Side-Chain Replacements in a Minibinder for a DUF2019 Protein

The target was a DUF2019 domain-containing protein from Bacteroidota.

Target sequence: MDKLITDYIELATNHVELLFDGDSKKANKIHKKLMDIVLKIRKDKSLHGLYFDLLENKIITVRMWTAVEFSNTFEEKALRKLIEIEKLDSILSLTAYSLIDSIKKGMIKKVNWIDE

Starting binder sequence: QEINFSERQKKMIKIGTELAKYPLKMLLKEEDGSDDSEDIEISDETLQEIKDSVYERLKQKLEEEQ

This is the structural model for those sequences.
């Protein structure tokens, strides 16, 4: 699997653990790395299929972050994934609910993953 | 009166709110050559809407459990 994809999965997983532990300083550093990785993946069209497949990743946090990224290009699928997470008995369910509300209200910057 | 949240519920609200901020920040980041040294800021209105959403959802779950 491509290193950018594996790094994304690892960092997204670690980010929520750091917030749960109360280590906001490290969580912010990991989030900054995540933003850089997503930008690199978006610029490399050969990775878009692998990144799209992360909507079905076994790790809940990975599915959540990826669904938000596709909230404009594949809105219906993104919302379905967030609704699945929202139904879980998990800390992430409250986050997913808030993200669904934000997407429906048009509060999310529109990012287009399909370019031709 | 006020709903008394347990310490676990208070932690869920805090973490749920903090987690929601990060995916939104990722989408607000610009791809141009602008100054990346400054933090991306979520507006106070957006942050309040996130907090309201998290609070409302937890309240709904508690009412469903009786």
């Amino acid at each position: 699997m491509d290193k950018l994809i594996t790094d994304y999965i690892e960092l997204a997983t670690n980010h929520v653990e750091l917030l749960f532990d109360g280590d906001s300083k490290k969580a912010n550093k990991i989030h900054k790395k995540l933003m850089d990785i997503v930008l690199k993946i978006r610029k490399d069209k050969s990775l878009h299929g692998l990144y799209f497949d992360l909507l079905e990743n076994k790790i809940i946090t990975v599915r959540m972050w990826t669904a938000v990224e596709f909230s404009n290009t594949f809105e219906e699928k993104a919302l379905r994934k967030l609704i699945e997470i929202e139904k879980l008995d998990s800390i992430l369910s409250l986050t997913a609910y808030s993200l669904i509300d934000s997407i429906k209200k048009g509060m999310i910057k529109k990012v287009n993953w399909i370019d031709e | 009166q006020e709903i008394n949240f347990s310490e676990r519920q208070k932690k869920m609200i805090k973490i749920g709110t903090e987690l929601a901020k990060y995916p939104l920040k990722m989408l607000l980041k610009e791809e141009d050559g602008s100054d990346d040294s400054e933090d991306i800021e979520i507006s106070d209105e957006t942050l309040q809407e996130i907090k309201d959403s998290v609070y409302e959802r937890l309240k709904q779950k508690l009412e469903e459990e009786q």

All structures and outcomes described here were predicted by computation, and none was measured.

The first variant, Leu27→Tyr + Arg57→Ile, altered a loop and the second helix of the binder. Neither old residue had assignable contacts, because the starting design could not be placed reliably on the target. The variant was predicted to bind worse. It too lacked a reliable position, leaving the result unexplained, and the starting design remained the running best.

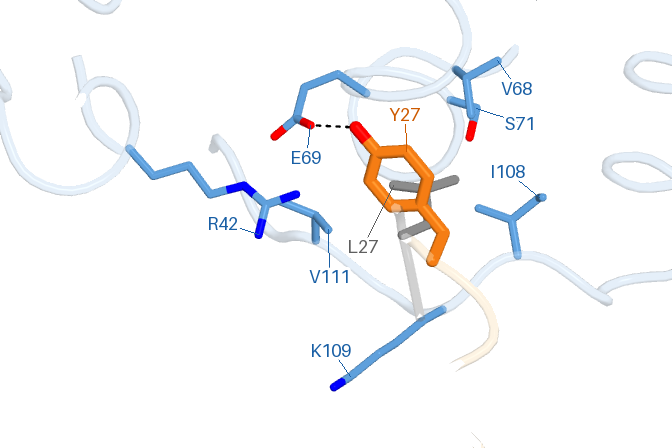
Leu27→Tyr with target Arg42, Glu69 and Lys109; old side chains are gray, new ones orange and target residues blue. These views use one predicted model apiece and draw its polar contacts as dashes; the discussion ignores those that don't recur across predictions.

Ile15→Asp + Leu19→Lys + Tyr22→Leu changed the first helix, where contacts were likewise unknown. These replacements were expected to hurt. No dependable binding arrangement emerged, although putting charges in place of hydrophobic side chains may have removed surface useful for docking.

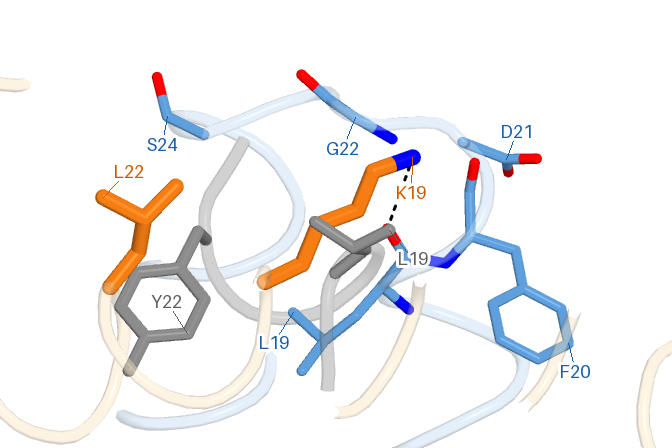
Leu19→Lys and Tyr22→Leu with target Leu19, Phe20 and Asp21.

Leu28→Glu + Gln60→Leu replaced a loop residue and a second-helix residue, neither with known partners. Predicted binding was essentially unchanged. Glu28 found no lasting contact and Leu60 only grazed target Tyr97, so neither appeared to offer an anchor, and neither was kept.

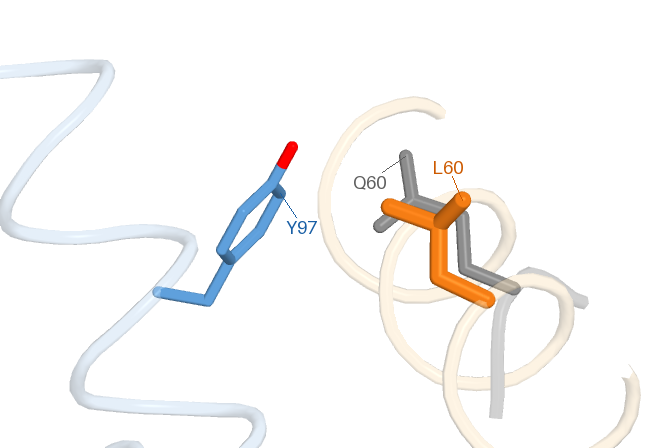
Gln60→Leu with target Tyr97.

Leu19→Met + Ala20→Gln + Arg57→Phe involved both helices of the still unplaced starting design. This variant was a poorer predicted binder. Its position was also uncertain, so no contact could account for the difference.

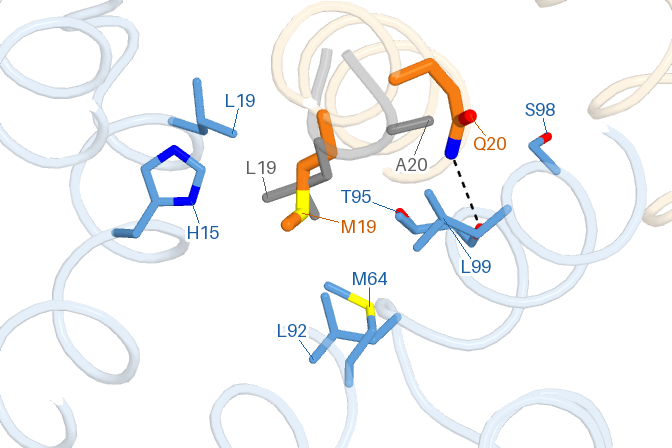
Leu19→Met and Ala20→Gln with target His15, Leu19, Thr95 and Leu99.

Leu27→Asn + Ser37→Pro altered two loop residues with no established contacts. The variant was predicted to bind better and became the running best. It took up a defined position, with Asn27 lying against target Lys109 and hydrogen-bonding to its backbone, and Pro37 resting on target Met35. An amide suits exposed backbone, and proline restricts a loop's motion, so either might have helped to settle the binder.

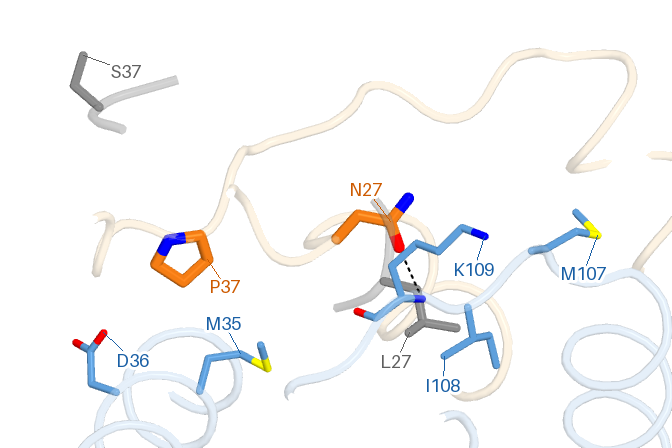
Leu27→Asn and Ser37→Pro with target Met35 and Lys109.

In the new running best, first-helix Tyr22 lay against target His15, Leu19, Ala27, Asn28 and His31 and hydrogen-bonded to Asn28, while Met26 in the loop touched target Met35. Tyr22→Asp + Met26→Arg was expected to hurt. The binder no longer docked reliably. A short, charged aspartate may have been ill suited to the surface that tyrosine had covered, though the two effects could not be separated.

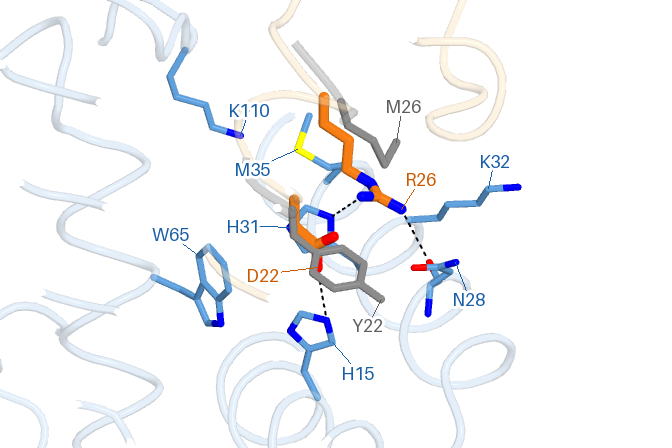
Tyr22→Asp and Met26→Arg with target His15, Asn28, His31 and Met35.

Leu24→Gly + Asn27→Phe replaced a first-helix leucine touching target Met107 and the asparagine bonded to the backbone of target Lys109. The model predicted worse binding and gave no dependable placement. Glycine offers no side chain for packing and tends to loosen helices, while the phenylalanine ring cannot reproduce an amide's hydrogen bond. Either could have contributed.

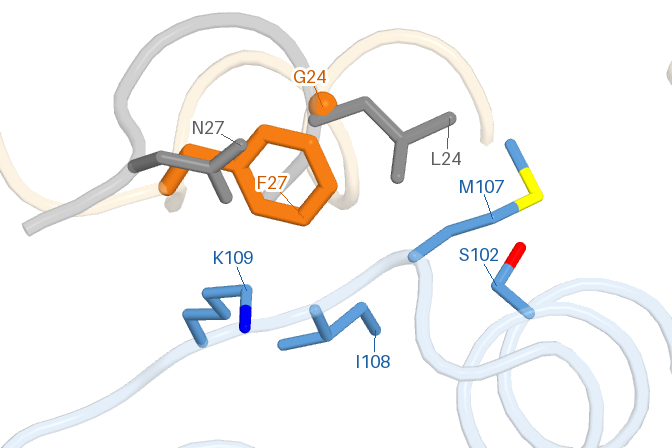
Leu24→Gly and Asn27→Phe with target Met107, Ile108 and Lys109.

Asn27→Asp + Arg57→Val changed the same asparagine along with Arg57, which formed a salt bridge with target Glu86 and lay across target Leu94 and Tyr97. The result was a poorer predicted binder with no settled position. Aspartate normally cannot donate a side-chain hydrogen bond, and valine has neither arginine's reach nor its charge, so both polar attachments were probably compromised.

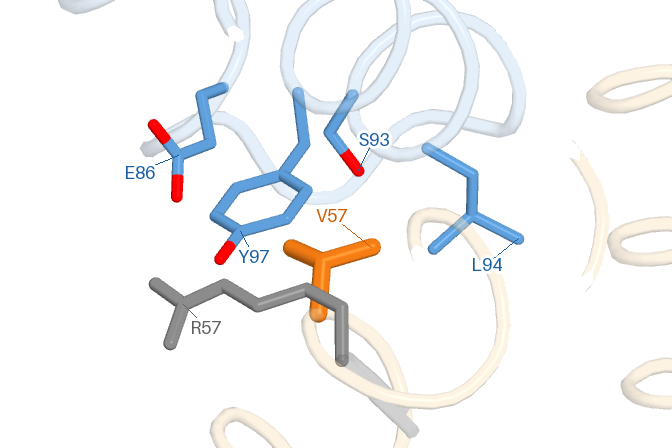
Arg57→Val with target Glu86, Leu94 and Tyr97.

Leu19→Met + Met26→Tyr replaced a leucine nestled against target Val16, Leu19, Trp65 and Thr95, and the methionine touching target Met35. Predicted binding stayed about level, and the running best stood. Met19 kept the leucine's partners and added target Met64, while Tyr26 lay on target His31 instead of Met35. Binder Tyr22 lost touch with target Ala27. The patch around position 19 apparently accommodated another nonpolar chain of similar size.

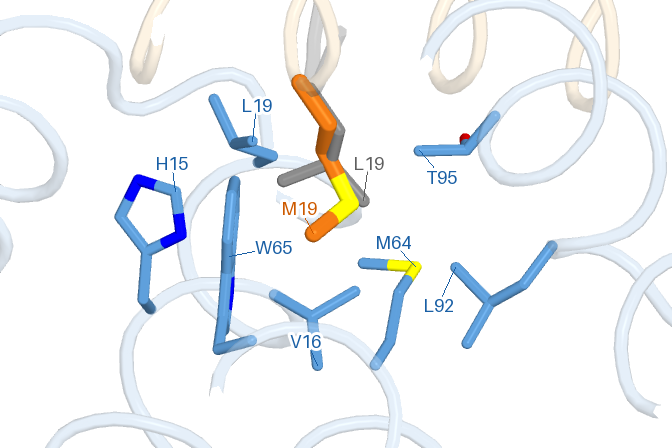
Leu19→Met with target Val16, Leu19, Met64, Trp65 and Thr95.

Lys11→Glu + Met12→Gln + Tyr22→Asp all fell in the first helix. Lys11 had touched target Phe20 and Ile91, Met12 target Ile91 and Leu94, and Tyr22 the surface around target His15 and His31. The variant was predicted to bind far worse and could not be placed with confidence. Plausible causes were a polar glutamine facing hydrophobic partners and, again, aspartate at position 22.

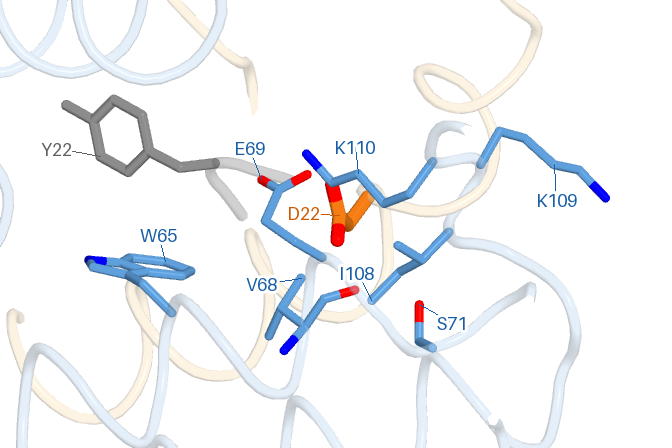
Tyr22→Asp with target Trp65, Val68, Glu69 and Lys109.

Ile13→Glu + Ile15→Leu also altered the first helix. Ile13 only brushed target Leu94, whereas Ile15 rested on target Phe20 and bonded through its backbone to target Thr95. The replacements made little predicted difference and were not retained. Glu13 remained peripheral, and Leu15 touched both Phe20 and Ile91 of the target. Elsewhere, binder Glu49 gained a salt bridge to target Lys105 while binder Lys61 lost its bonds to target Glu86, changes that may have offset each other.

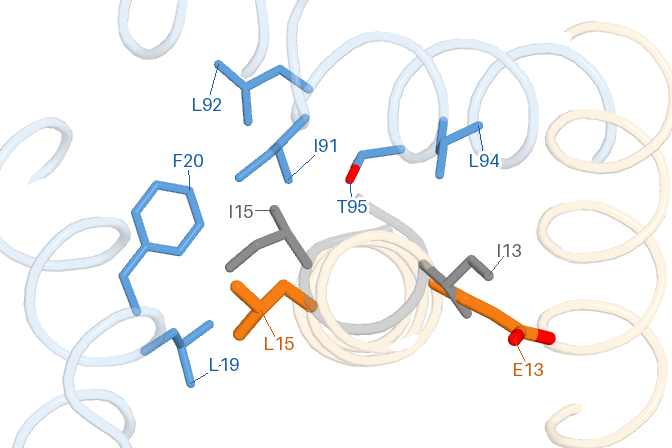
Ile13→Glu and Ile15→Leu with target Phe20, Ile91, Leu94 and Thr95.

Lys11→Glu + Pro23→Met + Ser53→Ala spanned both helices. Lys11 lay on target Phe20 and Ile91, first-helix Pro23 on target Trp65, Val68, Leu99 and Ile108, and second-helix Ser53 scarcely reached target Tyr97 and Asp101. This variant was predicted to bind far better and became the running best.

The binder shifted, placing Met23 against target Met64, Trp65 and Leu99 and Ala53 against target Tyr97, Ser98 and Asp101. Glu11 had no persistent partner. Binder Glu49 gained a salt bridge to target Lys105, and binder Arg8 lost one to target Asp89. Methionine may have fitted the hydrophobic patch more fully, and both methionine and alanine favor helices more than the residues they replaced. No single replacement could be given the credit.

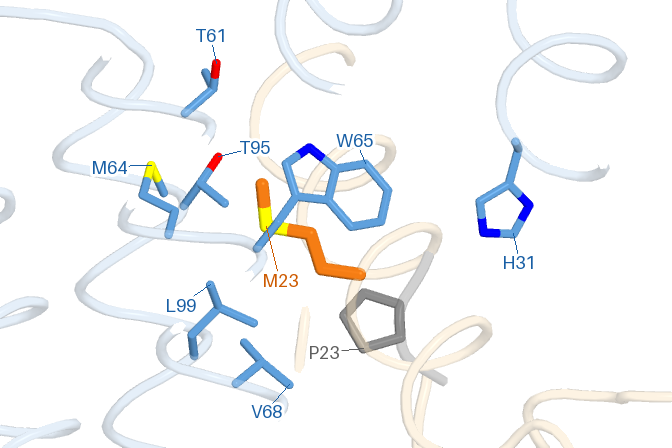
Pro23→Met with target Met64, Trp65, Val68 and Leu99.

Glu49→Tyr + Val54→Ile + Arg57→Asn reworked the second helix. Glu49 paired with target Lys105 and touched target Met107, and Val54 touched target Leu94. Arg57 lay along target Glu86, Leu94 and Tyr97, bonding to the Glu86 backbone. The combination was expected to hurt greatly. Tyr49 hydrogen-bonded to target Asp101 and Ile54 added contact with target Ser98, but the salt bridge was gone and Asn57 no longer reached Glu86. Those losses, with loosened contacts along the helix, probably outweighed the gains.

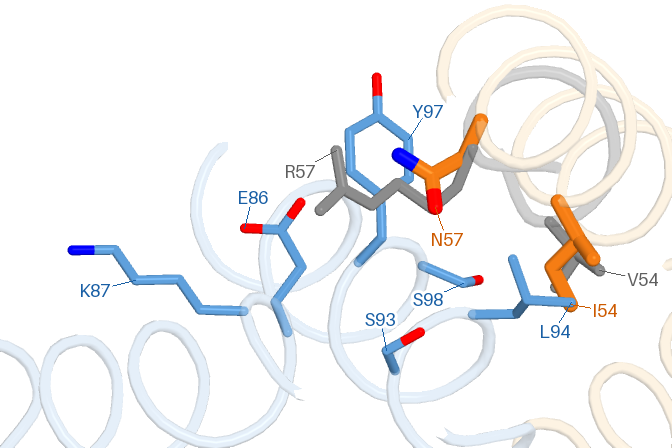
Val54→Ile and Arg57→Asn with target Glu86, Leu94, Tyr97 and Ser98.

Met23→Leu + Lys29→Glu + Lys61→Gln replaced the methionine on target Met64, Trp65 and Leu99, a loop lysine on target Met35 and Leu39, and a second-helix lysine bonded to the backbone of target Leu88. The variant was a poorer predicted binder. Leu23 kept its patch and added target Val68, whereas Glu29 made only glancing contact with target Lys109 and Gln61 bonded to target Ser93 instead. The lysine replacements therefore seemed the likelier causes.

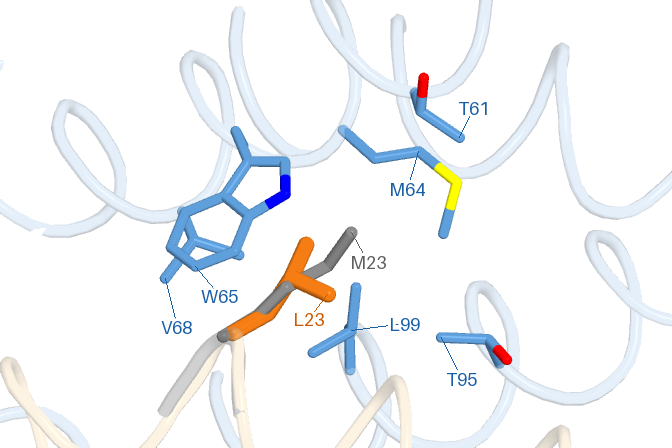
Met23→Leu with target Met64, Trp65, Val68 and Leu99.

Met12→Leu + Asn27→Asp made two changes of similar size to the originals. Met12 touched target Ile91 and Leu94. Asn27 now lay against target Val68 and Lys109, bonding to the Lys109 backbone and, through its own backbone, to target Arg42. Much worse binding was predicted. Leu12 retained only Ile91, Asp27 lost the hydrogen bonds, and binder Arg57 came away from target Glu86. Similar size was evidently not enough, perhaps because methionine's reach or the amide's ability to donate a bond mattered.

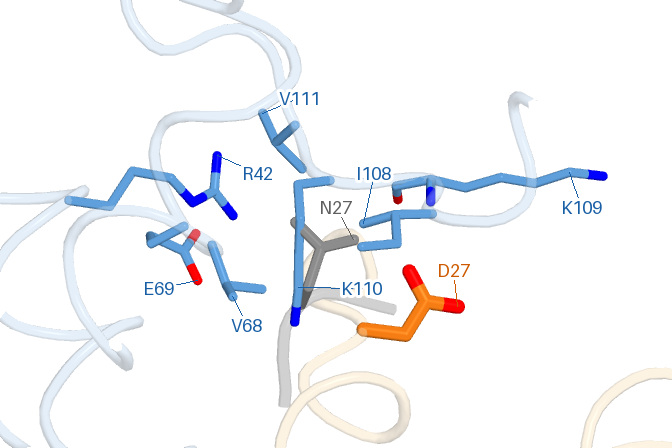
Asn27→Asp with target Arg42, Val68, Glu69 and Lys109.

Ala20→Pro + Tyr22→Leu + Met26→Phe came next. First-helix Ala20 sat at the fringe of target Thr95, Ser98 and Leu99, and Tyr22 bonded to target Asn28 and His31. Met26 now lay among target Leu34, Met35, Val38, Trp65 and Glu69. These replacements were expected to hurt. The binder moved, with Pro20 against target Ser98 and Leu99, Leu22 touching only target His31, and Phe26 displaced toward target Asn28, His31 and Lys32. Lost hydrogen bonding at position 22, or a helix distorted by proline, could have been responsible.

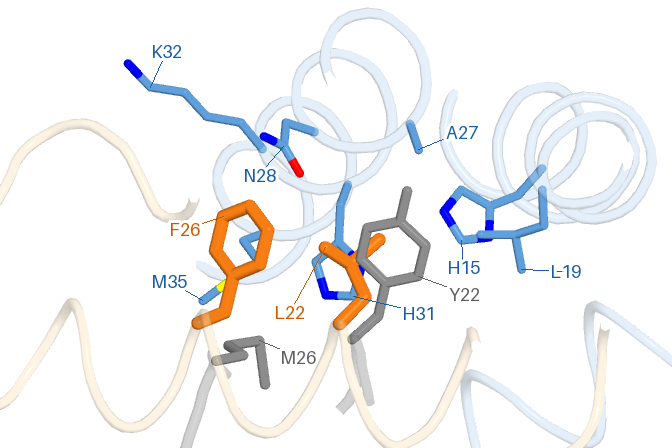
Tyr22→Leu and Met26→Phe with target His15, Asn28, His31 and Met35.

Tyr22→Asn + Met26→Arg + Glu38→Asn changed that same tyrosine and methionine, plus a loop glutamate touching target Lys32. The variant was a better predicted binder and became the running best. Asn22 hydrogen-bonded to target His15 and kept the backbone bond to target His31, and Asn38 touched target Leu39. Arg26 lay on target Met35 and Val38, formed a salt bridge with target Glu69 and bonded through its backbone to target Lys109.

Arginine's long stem and charged tip seemed to suit this mixed surface, despite the nearby positive charge of target Arg42 and the loss of binder Glu49's salt bridge. Arg26 had fared poorly alongside Asp22, suggesting that a neutral partner at position 22, or the intervening replacements, mattered.

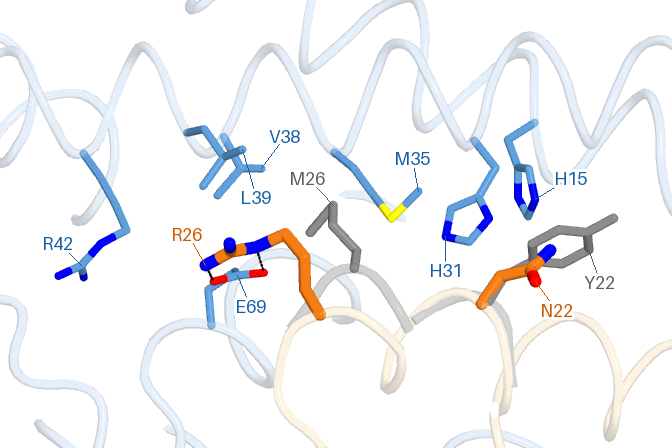
Tyr22→Asn and Met26→Arg with target His15, His31, Met35, Arg42 and Glu69.

Leu19→Glu + Asn27→Pro replaced the leucine on target Val16, Leu19 and Thr95, and the asparagine now bonded to target Glu69 and, backbone to backbone, to target Lys109. The variant was predicted to bind worse. Glu19 hydrogen-bonded to target His15 but lost Val16, while Pro27 lay on target Met35 and Leu39 without either former bond. Placing a charge in a hydrophobic patch was probably costly, and proline has neither a side-chain amide nor a backbone NH to offer.

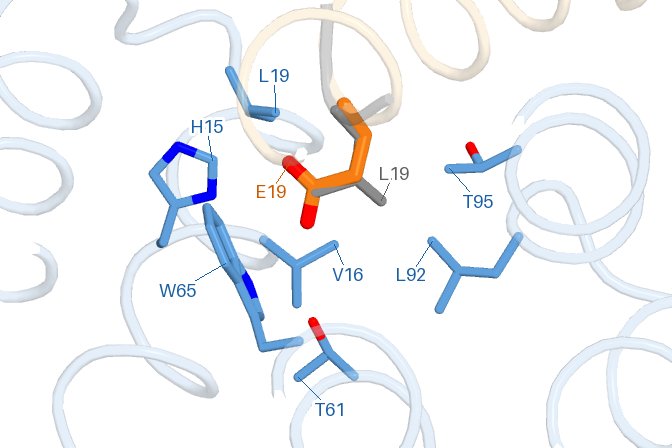
Leu19→Glu with target His15, Val16, Leu19 and Thr95.

Leu24→Ile + Asp32→Glu + Thr46→Asp altered a leucine on target Leu99 and Ser102, a loop aspartate with no regular partner, and a second-helix threonine just reaching target Met107. Predicted binding hardly changed, and the running best stood. Ile24 touched target Leu99 and Ile108, Glu32 stayed free, and Asp46 rested on target Met107. Binder Asn27 lost its bond to target Glu69, but other contacts formed nearby, consistent with an even exchange.

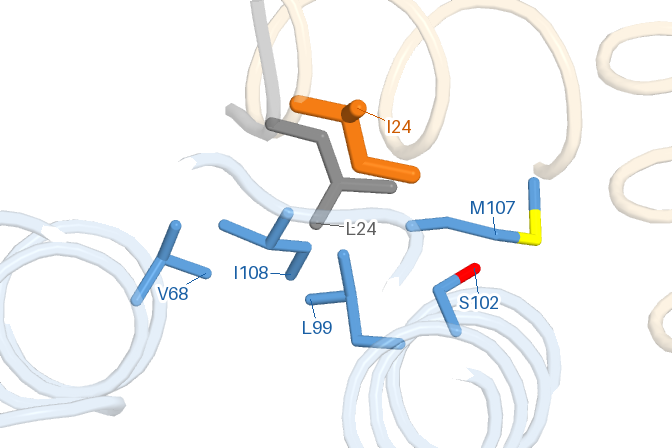
Leu24→Ile with target Leu99, Ser102 and Ile108.

The best design overall carried Lys11→Glu + Tyr22→Asn + Pro23→Met + Met26→Arg + Leu27→Asn + Ser37→Pro + Glu38→Asn + Ser53→Ala. It was predicted to bind far better than the starting design, through a confidently modelled interface.

Final binder sequence: QEINFSERQKEMIKIGTELAKNMLKRNLKEEDGSDDPNDIEISDETLQEIKDAVYERLKQKLEEEQ

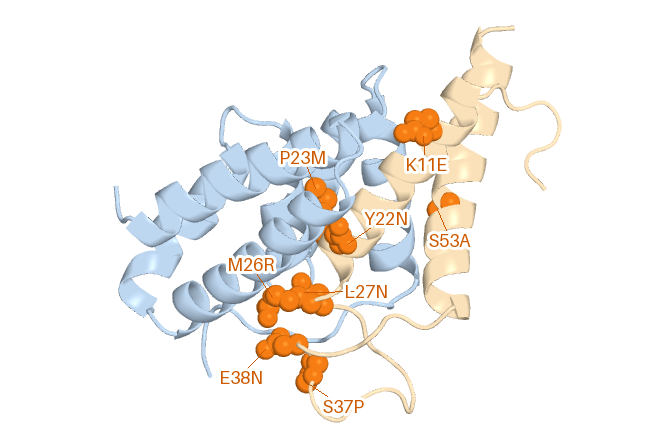
The final complex, with the target pale blue, the binder pale orange and side chains that differ from the start as orange spheres.

Although replacements always came in groups, the predictions favored a recognizable pattern. The binder's first helix needed nonpolar side chains: methionine at 12 for target Ile91 and Leu94, isoleucine or leucine at 15 for target Phe20, leucine or methionine at 19 for target Val16 and Leu19, methionine at 23 for target Met64, Trp65 and Leu99, and leucine or isoleucine at 24. A neutral hydrogen-bonding residue suited position 22, beside target His15 and His31.

In the loop, the predictions favored Arg26 reaching target Glu69, Asn27 bonding to target Glu69 and Lys109, and Lys29 lying along target residues 106 to 109. On the second helix, they favored a small Ala53 against target Tyr97 and Ser98, and the long, basic Arg57 and Lys61 reaching the target backbone at Glu86 and Leu88. They disfavored variants with a charge at 19, aspartate or leucine at 22, proline at 20 or glycine at 24, as well as every variant that gave up Met12, Asn27 or Arg57.